Our target is a DNA-binding transcriptional regulator of the MarR family, from Comamonadaceae. The site is a mostly helical patch, where hydrophobic and aromatic side chains lie alongside a few charged ones.

Here is the target sequence, which may cover just one domain: MRHATDDEALHLGLALARAHARQQQRLEEHLGLWHGLALSDFLLLRVLAQSPEGRLATLPLAHALSVSPSALVRQLLPLEKTGLLIREAGTVRLRPVGRQLHGEAAQTVGAACAGAWRGVSMTEDIASALRSQLDAVACNAAGPAPRAWQS

And here is our starting design, a minibinder of 69 residues: SPDNFENATPEQKMALKVKARRLLREKLAKFVAKGGPGAAEIKKAIMKGFNKYIDANPVKLSKIVRELQ

Modelled complex:
Amino acid sequence: MRHATDDEALHLGLALARAHARQQQRLEEHLGLWHGLALSDFLLLRVLAQSPEGRLATLPLAHALSVSPSALVRQLLPLEKTGLLIREAGTVRLRPVGRQLHGEAAQTVGAACAGAWRGVSMTEDIASALRSQLDAVACNAAGPAPRAWQS
Amino acid sequence: SPDNFENATPEQKMALKVKARRLLREKLAKFVAKGGPGAAEIKKAIMKGFNKYIDANPVKLSKIVRELQ
Repeated sequence: MRHATDDEALHLGLALARAHARQQQRLEEHLGLWHGLALSDFLLLRVLAQSPEGRLATLPLAHALSVSPSALVRQLLPLEKTGLLIREAGTVRLRPVGRQLHGEAAQTVGAACAGAWRGVSMTEDIASALRSQLDAVACNAAGPAPRAWQS
Repeated sequence: SPDNFENATPEQKMALKVKARRLLREKLAKFVAKGGPGAAEIKKAIMKGFNKYIDANPVKLSKIVRELQ
């Protein structure tokens, strides 16, 4: 009985990994081609764009991106040098050109995401339920490894 | 004016890149609407070459933007 459930979890996990990998590659290709922007950089600009006044302290920003503070600094340096943002005493602020680039790139990302669901029957209720389940899976993955892996 | 780009701030240079890519995207969008099979791959190749060109020739960005307008 429980073996079939374990097999289903494996199949779903691998299907999710494939869908994620292909969507991530697709978003990276579209952002690079049409905006000269890496996906990781787009996500950083988006967190700032969604923050009040386009500003966020560096530790919360690193936390939102799930990267270490040192990895964040390495990512910020080229973005500051190209004028998309500025670092100010423990905070990061989106510059106007960075906000404009994010806005244009967000349209490209939105279109690519909508295209990924083409041909998939998706009601608002199904989409909401799927989103809720994916959020739960992401939350569980952030916790400690399952006990079977720990022993 | 060739000296204007060398004195431009990083933000001003990035604004030119953003505008140049946008103008080309708009022209390529009109091309897609009229193109047949293979048009999408041709437009991707054009954009890819354009990105390499502007990265290699930053001092030409003002001229490129003018020519695309």

On the target, one part of the site runs from Gly32 through Leu33, Trp34 and His35 to Gly36. Another runs from Lys81 to Leu84, and a third includes Arg95, Val97, Gln100, Leu101 and Glu104. The binder meets them with its first two helices.

The structures and binding effects I describe may be plausible, but all are computed predictions and none is measured. Each trial makes a substitution in the current lead, meaning the best design so far.

We begin with R25P, in the binder's first helix, and by the model this variant is far less likely to bind. Arg25 rests against the target's Trp34, hydrogen-bonds to its backbone and to His35, and forms a salt bridge with Glu104. Proline cannot supply those polar interactions and tends to disrupt helices. Either problem could explain why the variant has no reliable placement on the target.

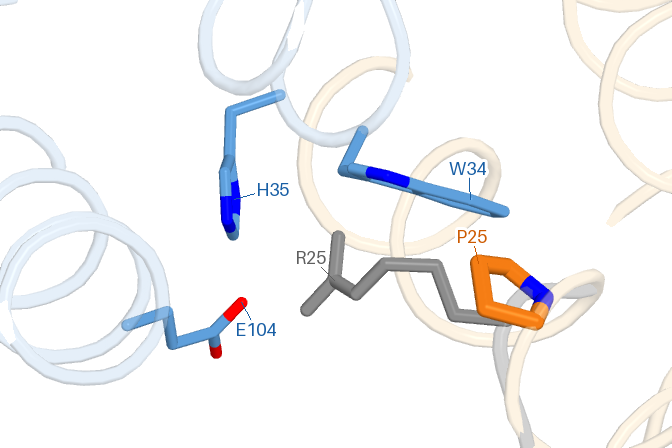
R25P is overlaid on the earlier pose, with the old side chain gray, the new one orange, and target residues Trp34, His35 and Glu104 blue. Here and below, any dashes link polar atoms that lie close in one sampled model; the text follows the consensus of the predictions, so the two can differ.

One turn back along that helix, R21V also leaves the binder much less likely to bind in the prediction. Arg21 lies against the target's His35, and with valine there, no convincing complex emerges. A short, branched side chain probably cannot reach the histidine ring, and it is less comfortable in a helix too.

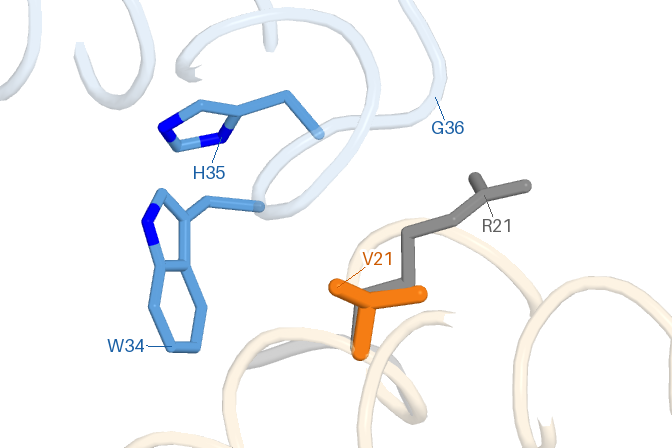
R21V is laid onto the earlier pose beside the target's Trp34, His35 and Gly36.

Next comes P37E, in a binder loop, and the model finds it more likely to bind. Neither proline nor glutamate keeps up any contact with the target, so the interface offers no explanation. Perhaps the loop benefits from a less constrained backbone. We carry Glu37 forward in the current lead.

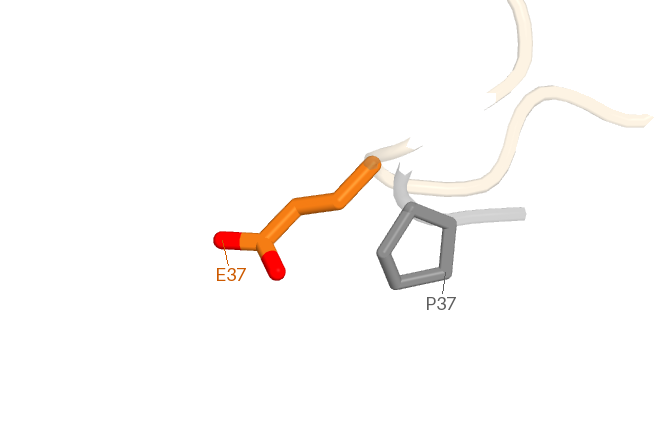
P37E is shown close up, with no target residue near enough to draw.

With E6A, in the loop near the binder's amino terminus, binding is predicted to be less likely. This position has no lasting contact with the target before or after, so the cause is unclear. We keep Glu6.

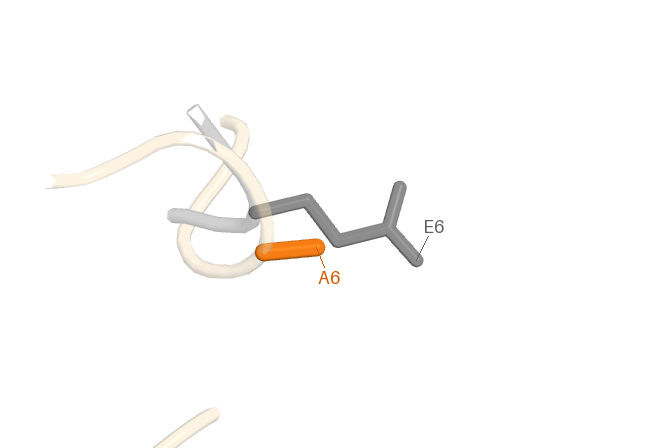
This view of E6A has no target residue within drawing range.

Now take E11Y, early in the first helix, which the model makes far less likely to bind. Glu11 sits against the target's Arg95 and Val97 and forms a salt bridge with that arginine. Tyrosine instead meets the target's Thr82 and Gly83, while the binder's Met14 loses touch with target Val97. The ring's new contacts apparently cannot make up for the charge pair and the packing around it.

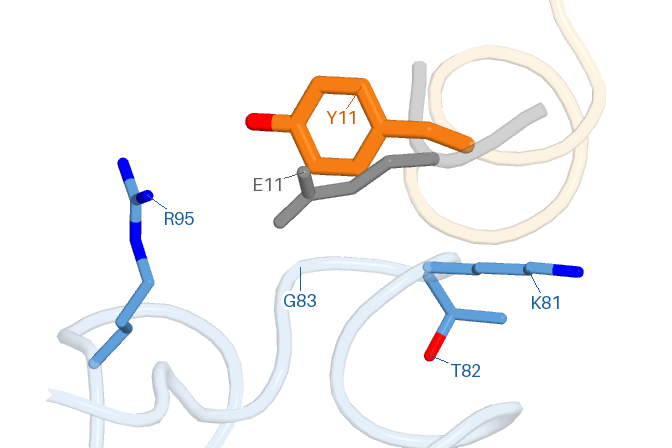
E11Y is shown with the old binder laid onto the new pose, near target residues Lys81, Thr82, Gly83 and Arg95.

Further along the same helix, R22H is much less likely to bind, according to the model. Arg22 forms a salt bridge with the target's Glu104, whereas histidine only grazes that residue. Histidine is shorter and mostly uncharged at neutral pH, so we can infer that reach, positive charge or both matter here.

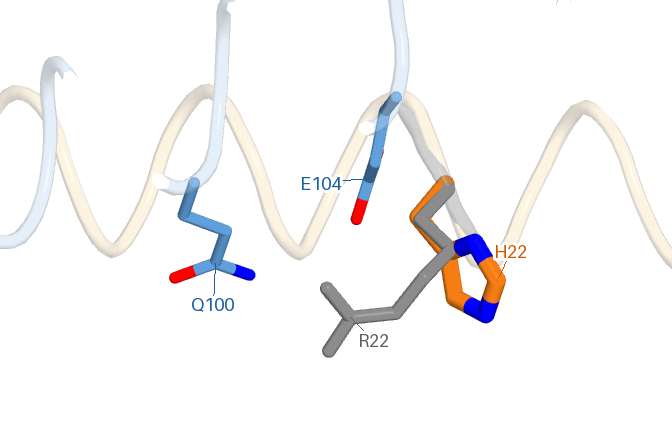
R22H appears beside the target's Gln100 and Glu104.

Over in the second helix, N51D makes predicted binding far less likely. Asn51 hydrogen-bonds to the backbone of the target's Leu33, and the aspartate variant cannot be positioned with confidence. Notice how alike these side chains are in shape. But the amide can donate a hydrogen bond and the carboxylate cannot, and a negative charge facing a backbone carbonyl would plausibly add a penalty of its own.

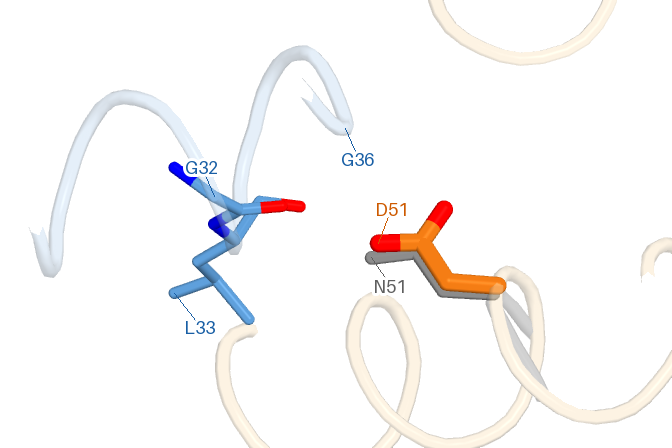
N51D is overlaid on the earlier pose, next to target residues Gly32, Leu33 and Gly36.

Back in the first helix, L24M is more likely to bind, by the model. Neither leucine nor methionine holds a contact with the target, but the neighbours change: the binder's Arg22 now packs against target Glu104, and its Arg25 against target His35. The flexible methionine may let these arginines settle more closely. The current lead becomes L24M/P37E.

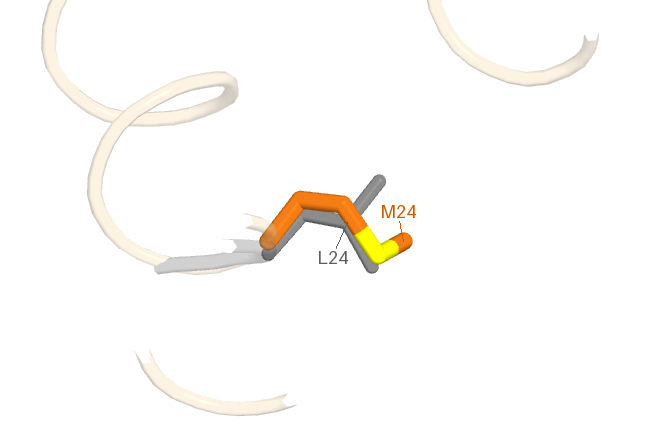
L24M is seen close up, with no target residue close enough to include.

K13I, also in the first helix, comes out far less likely to bind in the calculation. Lys13 has no persistent contact with the target, yet the isoleucine variant lacks a dependable bound arrangement. The contacts do not explain this, though an effect on the binder's own structure is possible.

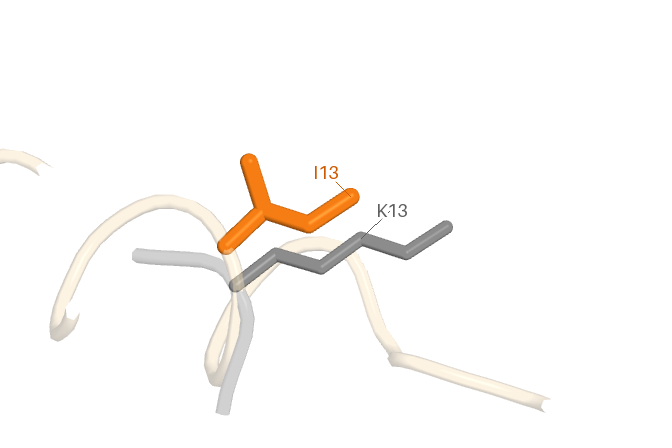
K13I is laid onto the earlier pose, with no target residue near enough to show.

We return to binder position 11 with E11K, and the model rates it much less likely to bind. Where glutamate pairs with the target's Arg95, lysine would bring positive charge up to positive charge, and no clear docking position is found. Together with the tyrosine result, this suggests that the negative charge is what suits this spot.

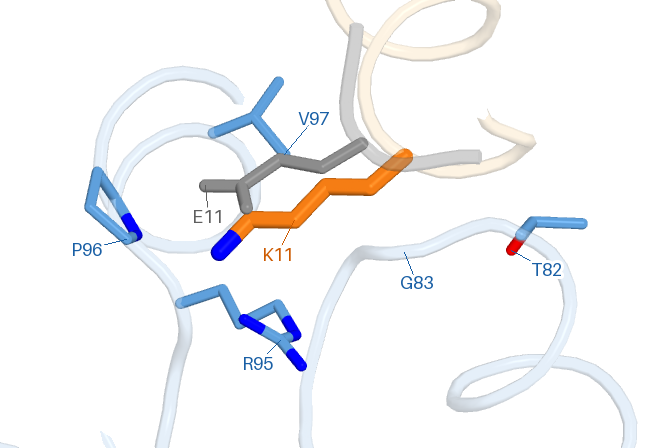
E11K is overlaid on the earlier pose among target residues Thr82, Gly83, Arg95, Pro96 and Val97.

In the second helix, K43F is predicted to be less likely to bind. In the current lead, Lys43 leans against the target's Trp34. You might expect phenylalanine to pair well with tryptophan, but it makes no sustained contact with the target at all. An aromatic ring helps only if the geometry lets it meet its partner.

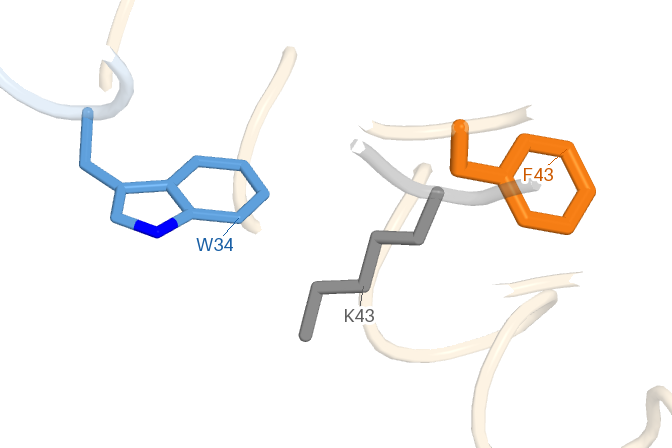
K43F is shown with the target's Trp34.

For R22E, in the first helix, the model's verdict is far less likely to bind. Arg22 by now both packs against the target's Glu104 and pairs with its charge, and the glutamate variant yields no trustworthy complex. Repulsion between the acids is a reasonable guess. Since histidine also fares badly, simply losing the long, positive side chain may be enough.

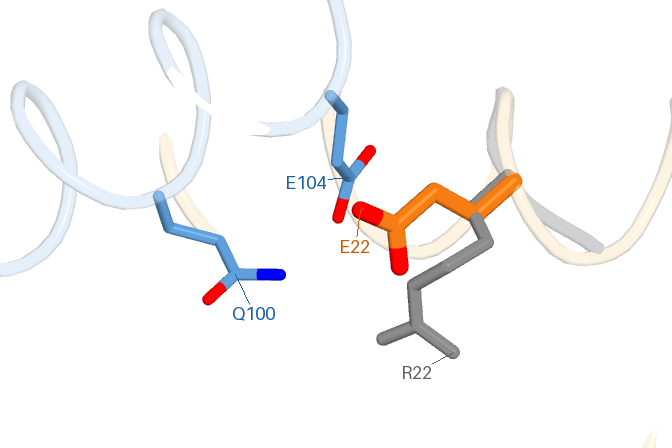
R22E is laid onto the earlier pose beside target residues Gln100 and Glu104.

With N51I, the binder is less likely to bind, as modelled. The hydrogen bond to the backbone of target Leu33 gives way to a glancing touch, and the binder's Lys43 also comes off target Trp34. Isoleucine and aspartate both lack a side-chain donor, which fits both setbacks. The milder one here may reflect isoleucine's lack of charge.

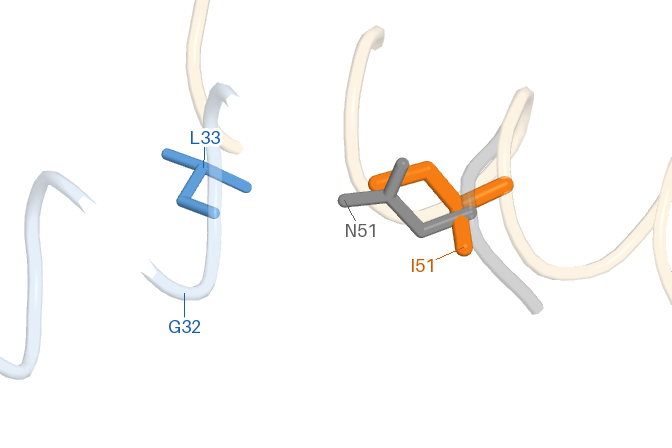
N51I appears next to the target's Gly32 and Leu33.

What about K43R? By the model, it is far less likely to bind. Arginine preserves the charge of Lys43 but loses its packing against the target's Trp34, and finds no stable contact in exchange. Positive charge alone is evidently not enough, although the contacts do not account for so large a drop.

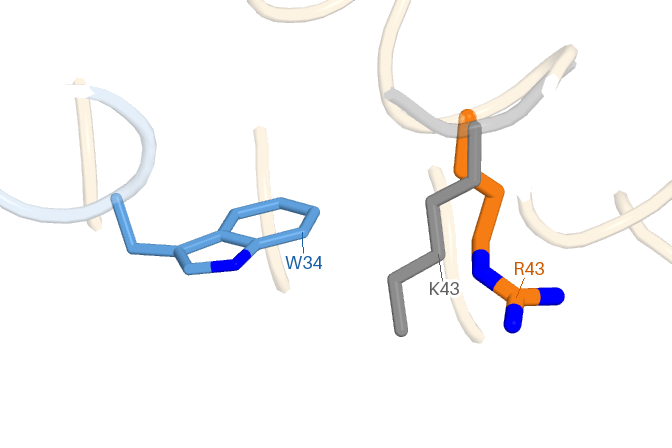
K43R is drawn alongside the target's Trp34.

Next door, K44Y is about as likely to bind as the current lead in the prediction. Lys44 lies against the target's Leu33. Tyrosine keeps that contact and adds target Trp34, which the binder's Leu28 now reaches as well. So more contact does not automatically make a better design, and Lys44 stays.

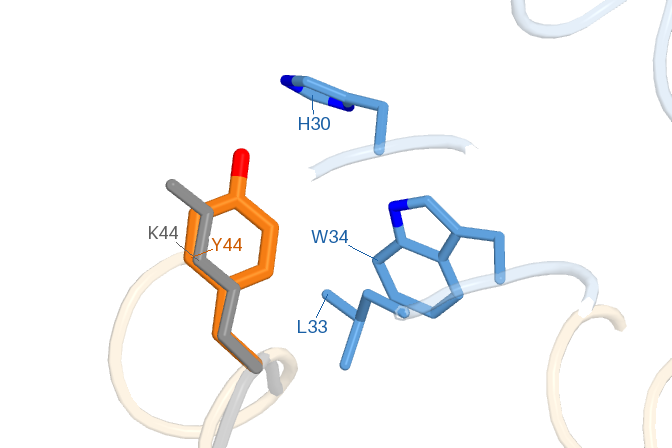
K44Y is shown with target residues His30, Leu33 and Trp34.

In the first helix again, R25N makes binding much less likely, the model says. Arg25 engages the target's Trp34, His35 and Glu104, and with asparagine the binder's placement becomes uncertain. Asparagine can form hydrogen bonds, but it is short and neutral. Seen beside proline, it points to a need for arginine's reach and charge, with the caveat that neither replacement favors a helix.

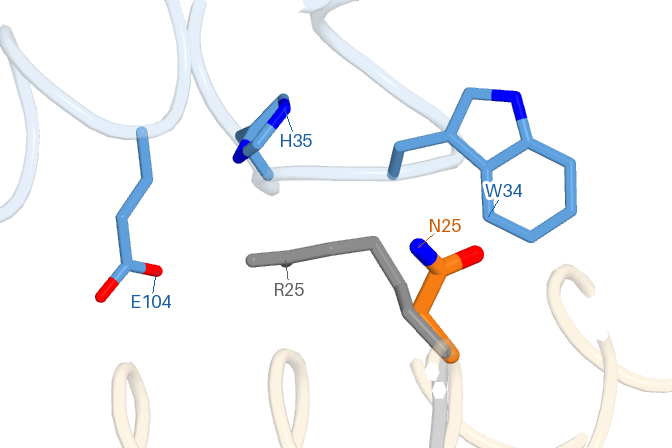
R25N is overlaid on the earlier pose near the target's Trp34, His35 and Glu104.

K43S, in the second helix, gives a design that the model considers more likely to bind. Serine only brushes the target's Trp34, where lysine packs against it, but the binder's Lys48 gains a contact with target Leu33. Phenylalanine, arginine and serine all give up that tryptophan packing, so its loss alone cannot explain their different outcomes. One reading is that a small residue lets this helix settle against the target, while bulky ones hinder it. Ser43 joins the current lead.

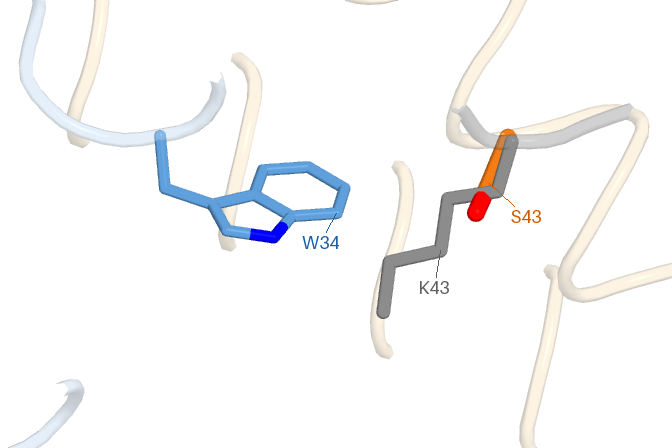
K43S is seen beside the target's Trp34.

K30A, late in the first helix, leaves the computed likelihood of binding about the same. Neither lysine nor alanine engages the target in a lasting way, which fits a position that tolerates this trimming. The current lead keeps Lys30.

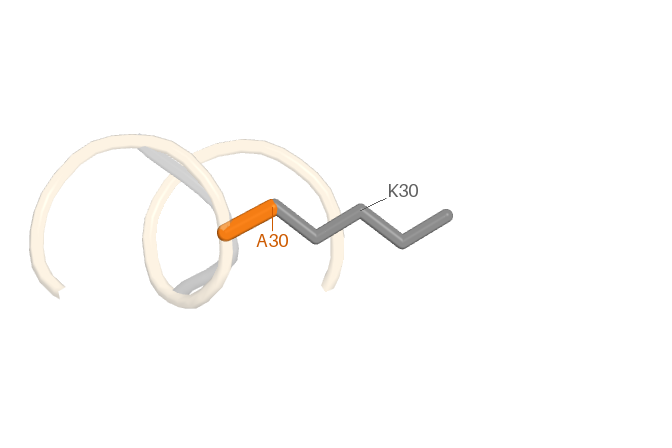
K30A is shown close up, with no target residue in drawing range.

With K44V, the binder is about as likely to bind as before, by the model. Valine takes over lysine's contact with the target's Leu33, although the binder's Lys48 loses its own contact with that leucine. Lysine, tyrosine and valine all offer some nonpolar surface, which may be all that position 44 needs. The substitution is not carried forward.

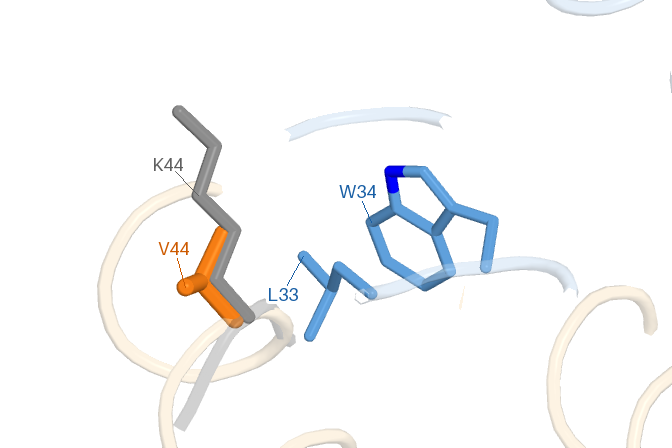
K44V appears with target residues Leu33 and Trp34.

The best design overall is therefore L24M/P37E/K43S, and by the model it is far more likely to bind than the start, with a confidently predicted interface.

Its sequence is: SPDNFENATPEQKMALKVKARRLMREKLAKFVAKGGEGAAEISKAIMKGFNKYIDANPVKLSKIVRELQ

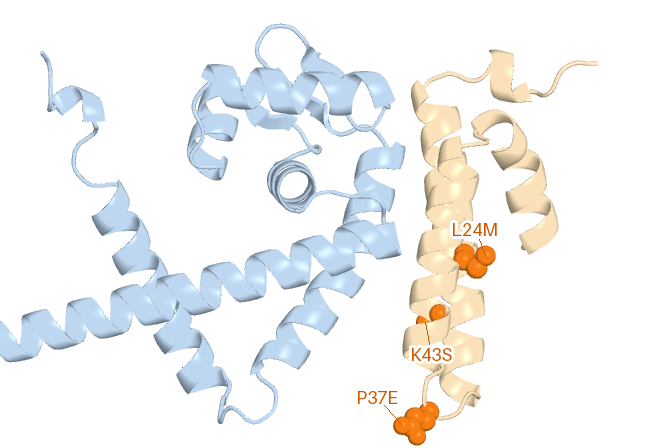
The whole final complex shows the target in pale blue and the binder in pale orange, with orange spheres for the side chains that differ from the start.

So what does this target want from a binder? The predictions favor a first helix with well-placed charges. Glu11 supplies an acid for the target's Arg95, while Arg22 and Arg25 supply long, positive side chains for its Glu104. Arg25 also packs and hydrogen-bonds at target Trp34 and His35, and Arg21 lies against that histidine, bonding to its backbone in the final design. Nonpolar contacts, untested in these trials, complete the face: binder Pro10 meets target Thr82, binder Met14 meets target Thr82, Leu84 and Val97, and binder Val18 meets target Leu101.

The second helix gathers around the target's Leu33. Here the predictions favor a hydrogen-bonding amide at binder position 51 and a small serine at 43, with packing from Met47, Lys48 and a fairly tolerant position 44. Away from direct contact, they prefer Met24 and Glu37 in the binder, and favor keeping Glu6 and Lys13.

What they advise against is reversing or removing the paired charges, shortening the interface arginines, putting proline in the middle of the first helix, taking the donor from position 51, or adding bulk at 43. The modelled gains all come from positions around or away from the main contacts, while those contacts are kept intact.